Mutations of a minibinder against endoribonuclease YbeY

A phenylalanine projecting from a helix was the most distinctive residue of the site addressed on the target, endoribonuclease YbeY from a candidate division WOR-3 bacterium. The site also included arginines on that helix, neighboring strands and a short loop. The binder was a 68-residue miniprotein. Nothing was tested at the bench, and all structures and effects on binding were computational predictions.

Target sequence: MKIRVIEYGKVKLSPTFKKRIKNLLESLLRKENHRLEELNVIFTTDNRVKRINKTFLGKNKPTDVLSFNLDAVGEIYISVDTARKKAKEYGFDAEYEMARYCIHGLLHIIGYDHKDKSKASLMEKKEEEYLALWRNS

Starting binder sequence: MKLIGKLIFIYDKEDKIYYAAAMLTEIYGPNEIKKSGLIFTSEDKNEALEALKKLGKRLIKVIEKKLQ

Computed backbone of the complex, before any changes:
């Protein structure tokens, strides 16, 4: 199983952050007992995420994270611009917000959803669990 | 039940970006629809066309497994 952290467009991430994200997502997959052949995590701009969302999902709205999977291959697209804007707006760490988006995207790939209250509560608890791992890593 | 596979190639002239994608829709009922897929982007035409070939092979493999 291989996790790639990819910067696409005019985005730049610290090497430390990229390593921390890779380790976090490896731990998440191991703890959830889920197997992927490959996971690509693409950090990019609002414009790129919006175009992918419009082109392939038919949605013309800003979004923070998109996830895709086919067979044993997963992809997560993260808007660095959105993470930075929300971090500034709410007064917290942009890297924390990006980690939140990665966790959210990977949980969706694994099969979690929030279609009803019970499923939403479980997914939220899992997100908090993995965010705690992020904070303590 | 319906199984809809799509292999997609797009050139965005404005951004000079190529997209190659494989998409699968599985329809089991009116409220039971699964969508999956993979996307590849590149500024290089040849990379995108090679990715399209690989995505096509993977999509066919997935379809074969689901029709077993």
């Amino acid at each position: 199983m291989k996790i790639r952290v990819i910067e696409y467009g005019k985005v730049k991430l610290s090497p430390t952050f990229k390593k921390r994200i890779k380790n976090l997502l490896e731990s998440l997959l191991r703890k959830e007992n889920h197997r992927l052949e490959e996971l690509n995590v693409i950090f990019t701009t609002d414009n790129r995420v919006k175009r992918i969302n419009k082109t392939f999902l038919g949605k013309n709205k800003p979004t923070d994270v998109l996830s895709f999977n086919l067979d044993a291959v997963g992809e997560i697209y993260i808007s660095v611009d959105t993470a930075r804007k929300k971090a500034k707006e709410y007064g917290f760490d942009a890297e924390y917000e990006m980690a939140r988006y990665c966790i959210h995207g990977l949980l969706h790939i694994i099969g979690y959803d929030h279609k009803d209250k019970s499923k939403a509560s479980l997914m939220e608890k899992k997100e908090e669990e993995y965010l705690a791992l992020w904070r303590n890593s | 039940m319906k199984l809809i596979g799509k292999l997609i190639f797009i050139y965005d002239k404005e951004d000079k970006i190529y997209y190659a994608a494989a998409m699968l829709t599985e329809i089991y009922g009116p409220n039971e629809i699964k969508k999956s897929g993979l996307i590849f982007t590149s500024e290089d035409k040849n990379e995108a066309l090679e990715a399209l070939k690989k995505l096509g092979k993977r999509l066919i493999k997935v379809i074969e497994k689901k029709l077993q």

In the starting model, binder I8, I10, Y19, A21, M23 and I39 gathered around that phenylalanine, target F56. The binder's third strand made a backbone hydrogen bond with target N69, and its helix lay against target L70, D71 and V73. Each round mutated the best binder so far, termed the baseline.

In round 1, modeling suggested that, upon I17V+G37S, the binder gained affinity for the target. On the second strand, V17 rested against target R48, which I17 had only grazed. On the third, S37 kept the backbone hydrogen bond to target N69. Binder S36 also gained contact with target L70, while binder I8 left target F56. This round did not separate the two mutations, and both entered the baseline.

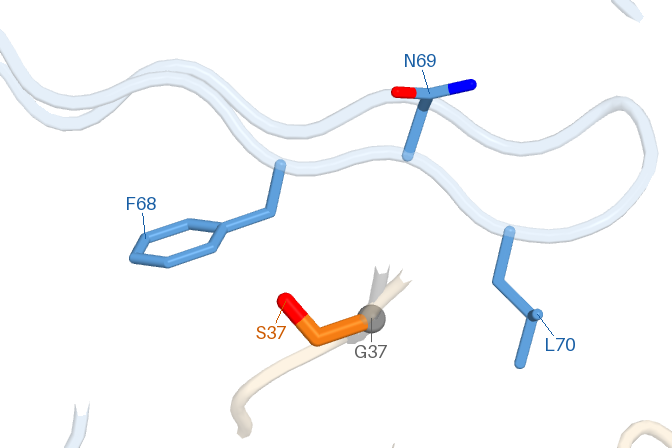
Binder mutation G37S is shown with the old residue in gray, the new side chain in orange and target F68, N69 and L70 in blue. Throughout, dashed lines are the polar contacts of just the one model drawn; the discussion ignores those that don't recur across predictions.

In round 2, the V17S+M23P variant's predicted affinity decreased. S17 hydrogen-bonded to target R48 in place of packing against it, and P23 lost a light contact with target F56. Proline lacks a backbone amide hydrogen and may have disturbed the second strand, although either mutation could have been responsible.

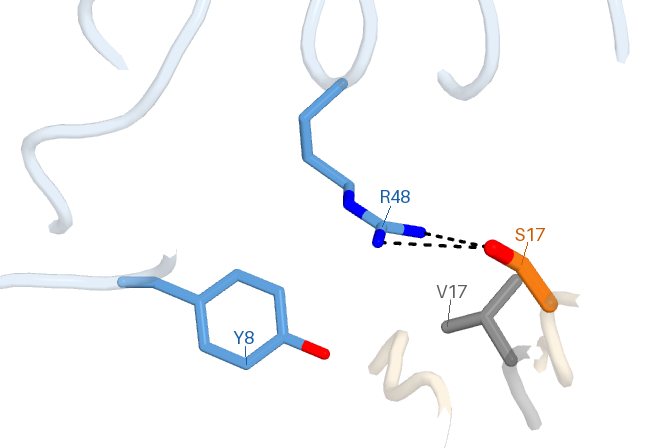
V17S is shown beside target Y8 and R48.

For the L24M+L38M variant of round 3, computed affinity declined sharply. M24, on the second strand, only brushed target L70, against which the leucine had packed. M38, on the third, retained target L70, V73 and E75 but lost N69, and binder R58 lost its salt bridge to target D71. Branched leucines may have fitted this surface better than flexible methionines.

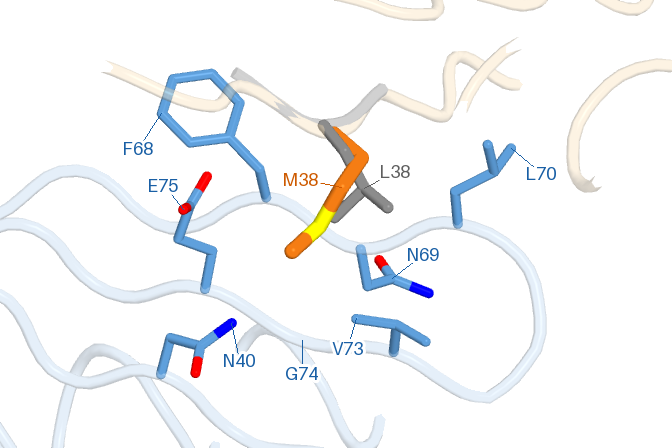
L38M is shown among target N69, L70, V73 and E75.

Carrying I39R in round 4, the design was expected to bind far more weakly than the baseline. Third-strand I39 had lain against target F56 and F68, with its backbone hydrogen-bonded to target E75 and Y77. The variant could not be placed reliably on the target, plausibly because this aromatic pocket accommodated a long, charged side chain poorly.

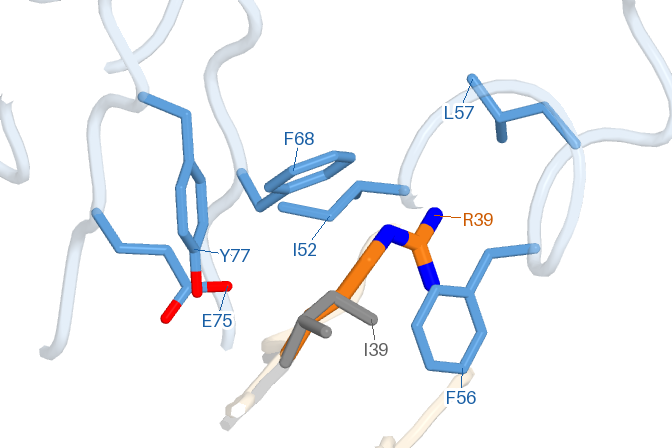
I39R is shown with target F56, F68, E75 and Y77.

The L38A+R58Q variant of round 5 was predicted to be a much weaker binder than the baseline. A38 reached only target L70, giving up N69, V73 and E75. On the binder helix, Q58 lost the arginine's salt bridges to target E37 and D71 and scarcely reached V73. The shorter side chains probably left this patch poorly covered, though their separate costs were unresolved.

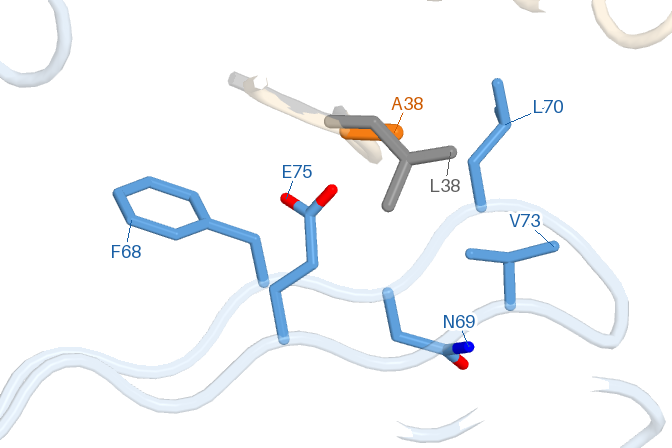
L38A is shown facing target N69, L70, V73 and E75.

In round 6, modeling indicated that, upon L38E+I39M, the binder lost much of its affinity. No dependable bound arrangement emerged. The mutations replaced adjacent residues that had covered target L70 and V73 on one side and F56 and F68 on the other. A carboxylate near nonpolar residues and target E75 was a likely liability, but M39 may also have contributed.

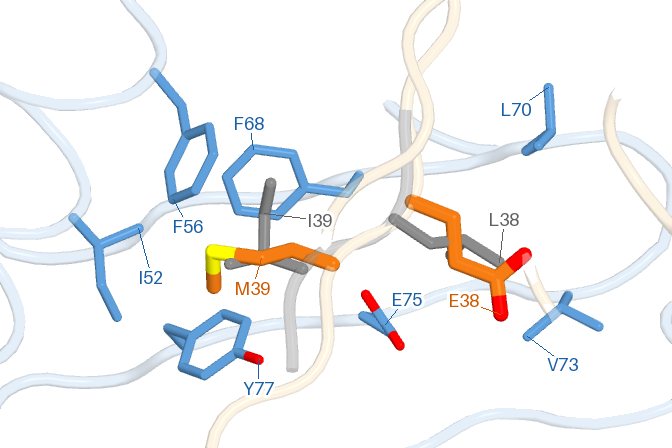
L38E+I39M is shown with target F56, F68, L70, V73 and E75.

In round 7, the R58Y variant's predicted affinity increased. Y58 gave up the salt bridges to target E37 and D71, but kept contact with V73, packed against L70 and hydrogen-bonded to the backbone of L70 and A72. A ring tipped with a hydroxyl apparently suited this mix of nonpolar side chains and accessible backbone better than a charge did. R58Y joined the baseline.

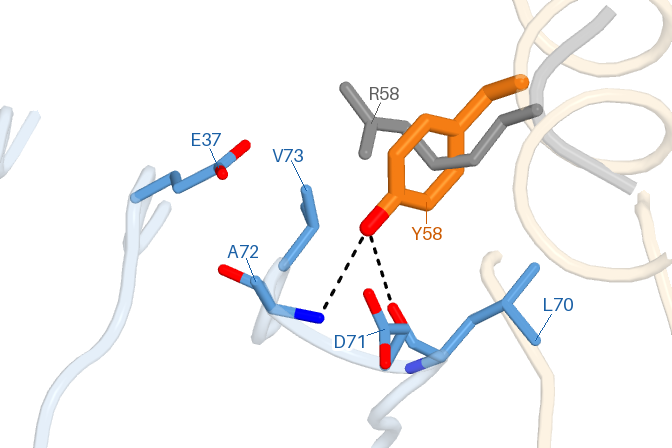
R58Y is shown with target E37, L70, D71, A72 and V73.

For the L38Y+E43S variant of round 8, modeled affinity fell steeply. The mutations replaced the leucine lying on target L70 and V73 and a loop glutamate that paired with target R48 in the baseline. The complex was too uncertain for new contacts to be assigned. Crowding by the tyrosine, loss of the salt bridge or both could have accounted for the result.

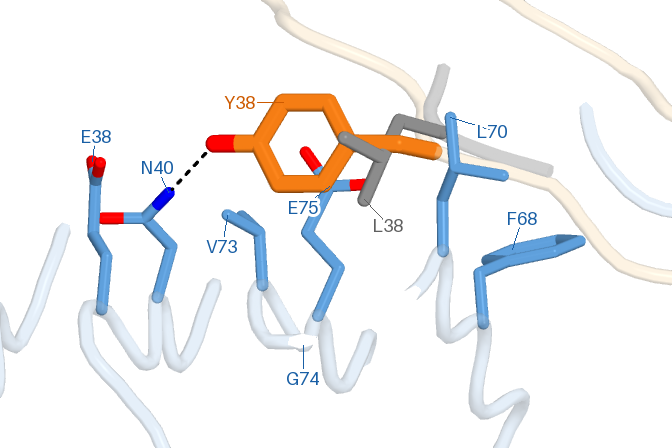
L38Y is shown among target F68, L70, V73 and E75.

Carrying S37G in round 9, the design was expected to bind about as well as the baseline, which was kept. The hydrogen bond to target N69 persisted, as it required no side chain. This reversion hinted that I17V had mattered more than G37S in round 1.

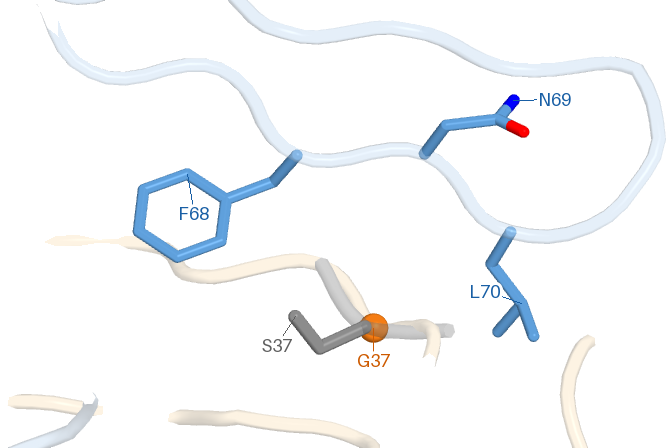
S37G is shown alongside target F68, N69 and L70.

The G29S+T41I variant of round 10 was essentially no different from the baseline in predicted binding. Position 29, on the second strand, made no lasting target contact with either residue. On the third strand, I41 touched target Y8 just as the threonine had. Neither mutation was retained.

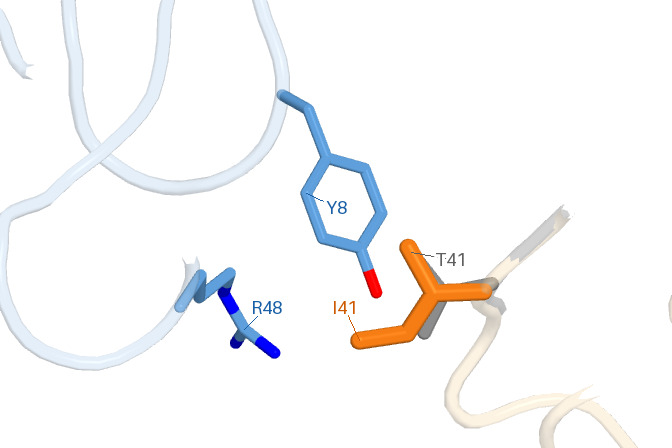
T41I is shown near target Y8 and R48.

In round 11, modeling suggested that, upon V17W+I39Q, the binder suffered a large loss of affinity. It found no well-defined position on the target. Glutamine brought a polar amide to the position that had faced target F56 and F68, a probable mismatch, while tryptophan may have been too bulky where valine had met target R48.

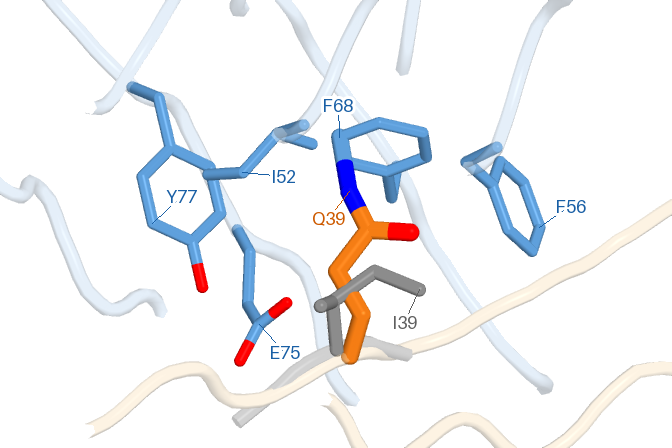
I39Q is shown with target I52, F56, F68 and Y77.

In round 12, the F40H variant's computed affinity was maintained, and the baseline stood. Both rings made only glancing contact with target Y77, suggesting that this third-strand side chain contributed little to the interface.

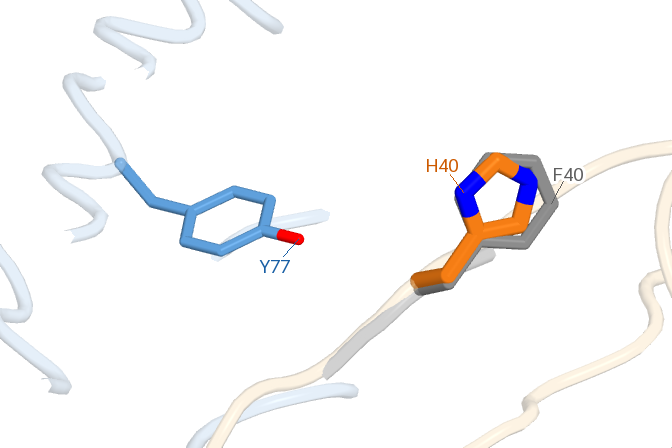
F40H is shown next to target Y77.

For the I39K+K65E variant of round 13, predicted affinity declined severely. No credible complex was obtained. Lysine placed a charge at the position facing target F56 and F68, recalling round 4. On the binder helix, K65E replaced a salt-bridge partner of target D71 with a like charge, which may have added repulsion.

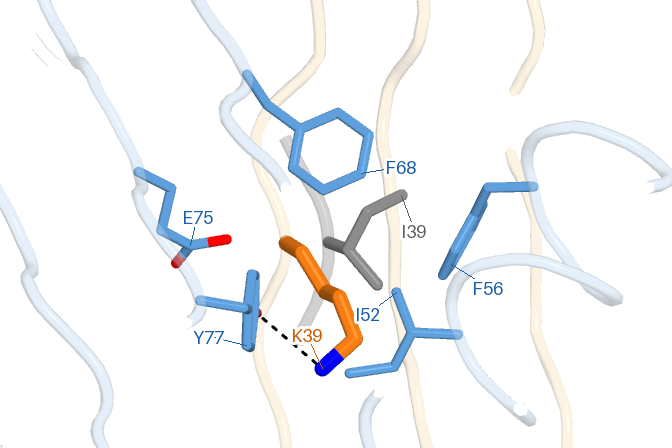
I39K is shown with target F56, F68, E75 and Y77.

Carrying A22L in round 14, the design was expected to be a far weaker binder than the baseline. Second-strand L22 packed against target L70, which alanine had hardly reached, but binder Y58 lost its hydrogen bonds to the backbone of target L70 and A72. Gains elsewhere, including binder I8 on target F56, did not compensate. The larger side chain may have shifted the fit around Y58.

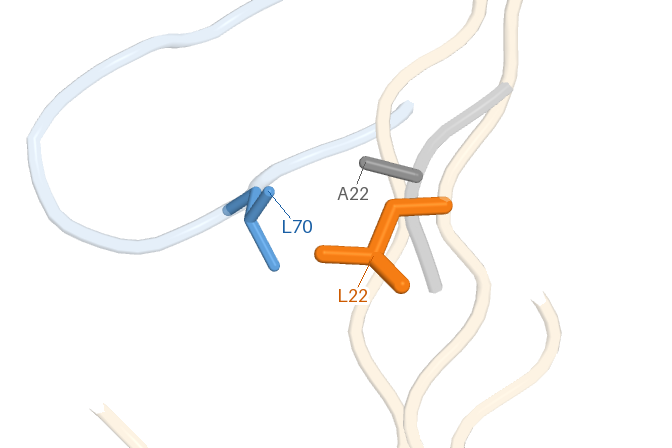
A22L is shown beside target L70.

The Y58N variant of round 15 was modeled as a much weaker binder than the baseline. N58 held no stable target contact, forfeiting both the packing on L70 and V73 and the backbone hydrogen bonds. Asparagine can form such bonds but was presumably too short to do so from the helix.

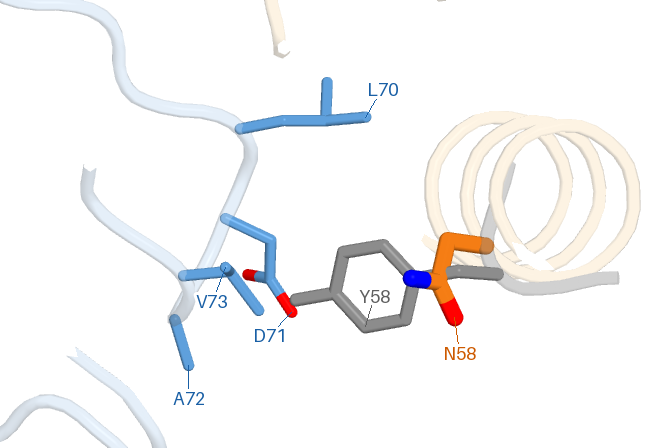
Y58N is shown with target L70, D71, A72 and V73.

In round 16, modeling suggested that, upon S37G+T41M, the binder gained affinity. G37 preserved the backbone bond to target N69, while M41 extended beyond target Y8 to R48, I52 and Y77. Binder E14 gained a salt bridge to target R51, and binder D15 moved its packing from target R51 to R48. Because S37G alone had been neutral, the gain probably came from methionine, whose length reached a surface that threonine and isoleucine had not. Both mutations entered the baseline.

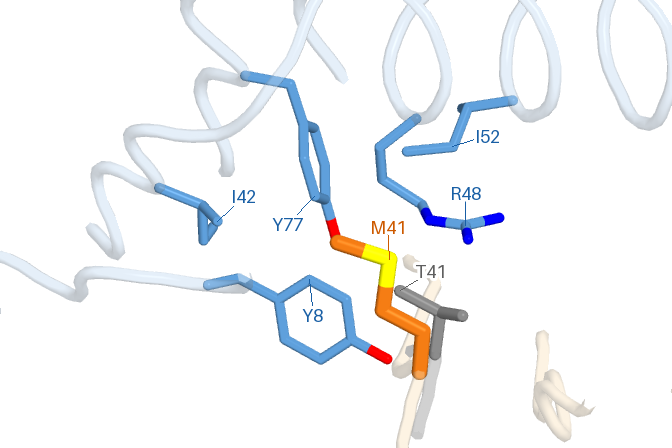
T41M is shown among target Y8, I42, R48, I52 and Y77.

In round 17, the I39L variant's predicted affinity was maintained, and the mutation was not adopted. L39 kept the contacts with target F56 and F68 and the backbone hydrogen bonds. It added packing on target Y77, while binder D15 ceased packing on target R48. The pocket appeared to accept another aliphatic residue of the same size.

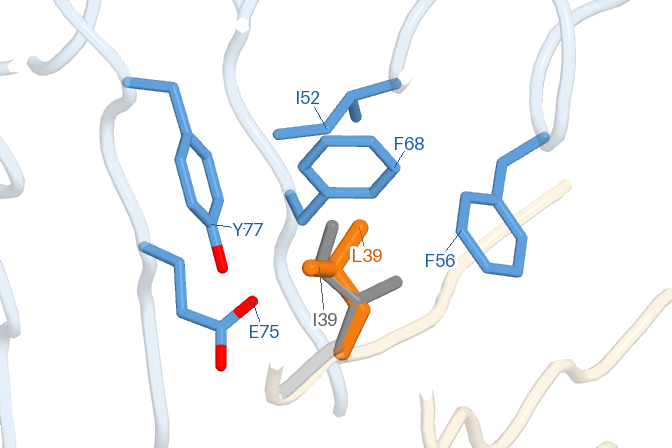
I39L is shown with target F56, F68, E75 and Y77.

The best design overall came from round 16 and differed from the start by I17V+T41M+R58Y, position 37 having returned to glycine. It was predicted to bind far better than the starting design, with a confidently modeled interface.

Final binder sequence: MKLIGKLIFIYDKEDKVYYAAAMLTEIYGPNEIKKSGLIFMSEDKNEALEALKKLGKYLIKVIEKKLQ

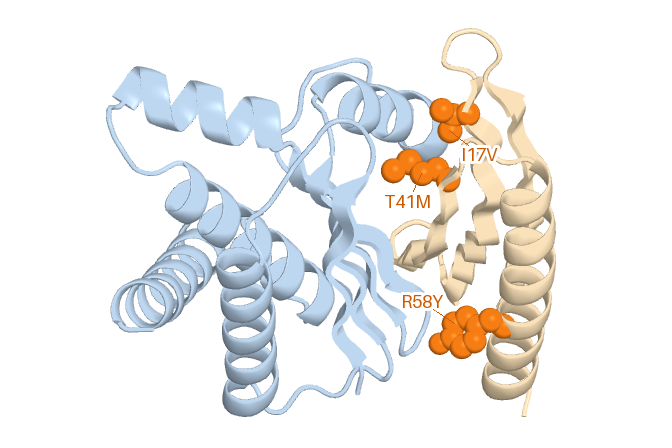
The final complex is shown with the target in pale blue, the binder in pale orange and the side chains that differ from the start as orange spheres.

Taken together, the predictions favored a binder anchored by its third strand, with leucine at 38 against target L70 and V73, isoleucine or leucine at 39 against target F56 and F68, and methionine at 41 spanning target Y8, R48, I52 and Y77. Glycine or serine served at 37, where the contact was through the backbone. Tyrosine was preferred at helix position 58, combining packing with hydrogen bonds to the target backbone. Valine at 17 and leucine at 24 had less direct support, and acidic binder loop residues complemented target R48 and R51. The predictions disfavored charge at 39, a short polar residue at 58 and added bulk at 22. Replacements of L38, glutamine at 39 and proline at 23 also appeared best avoided, although each was examined only alongside another mutation.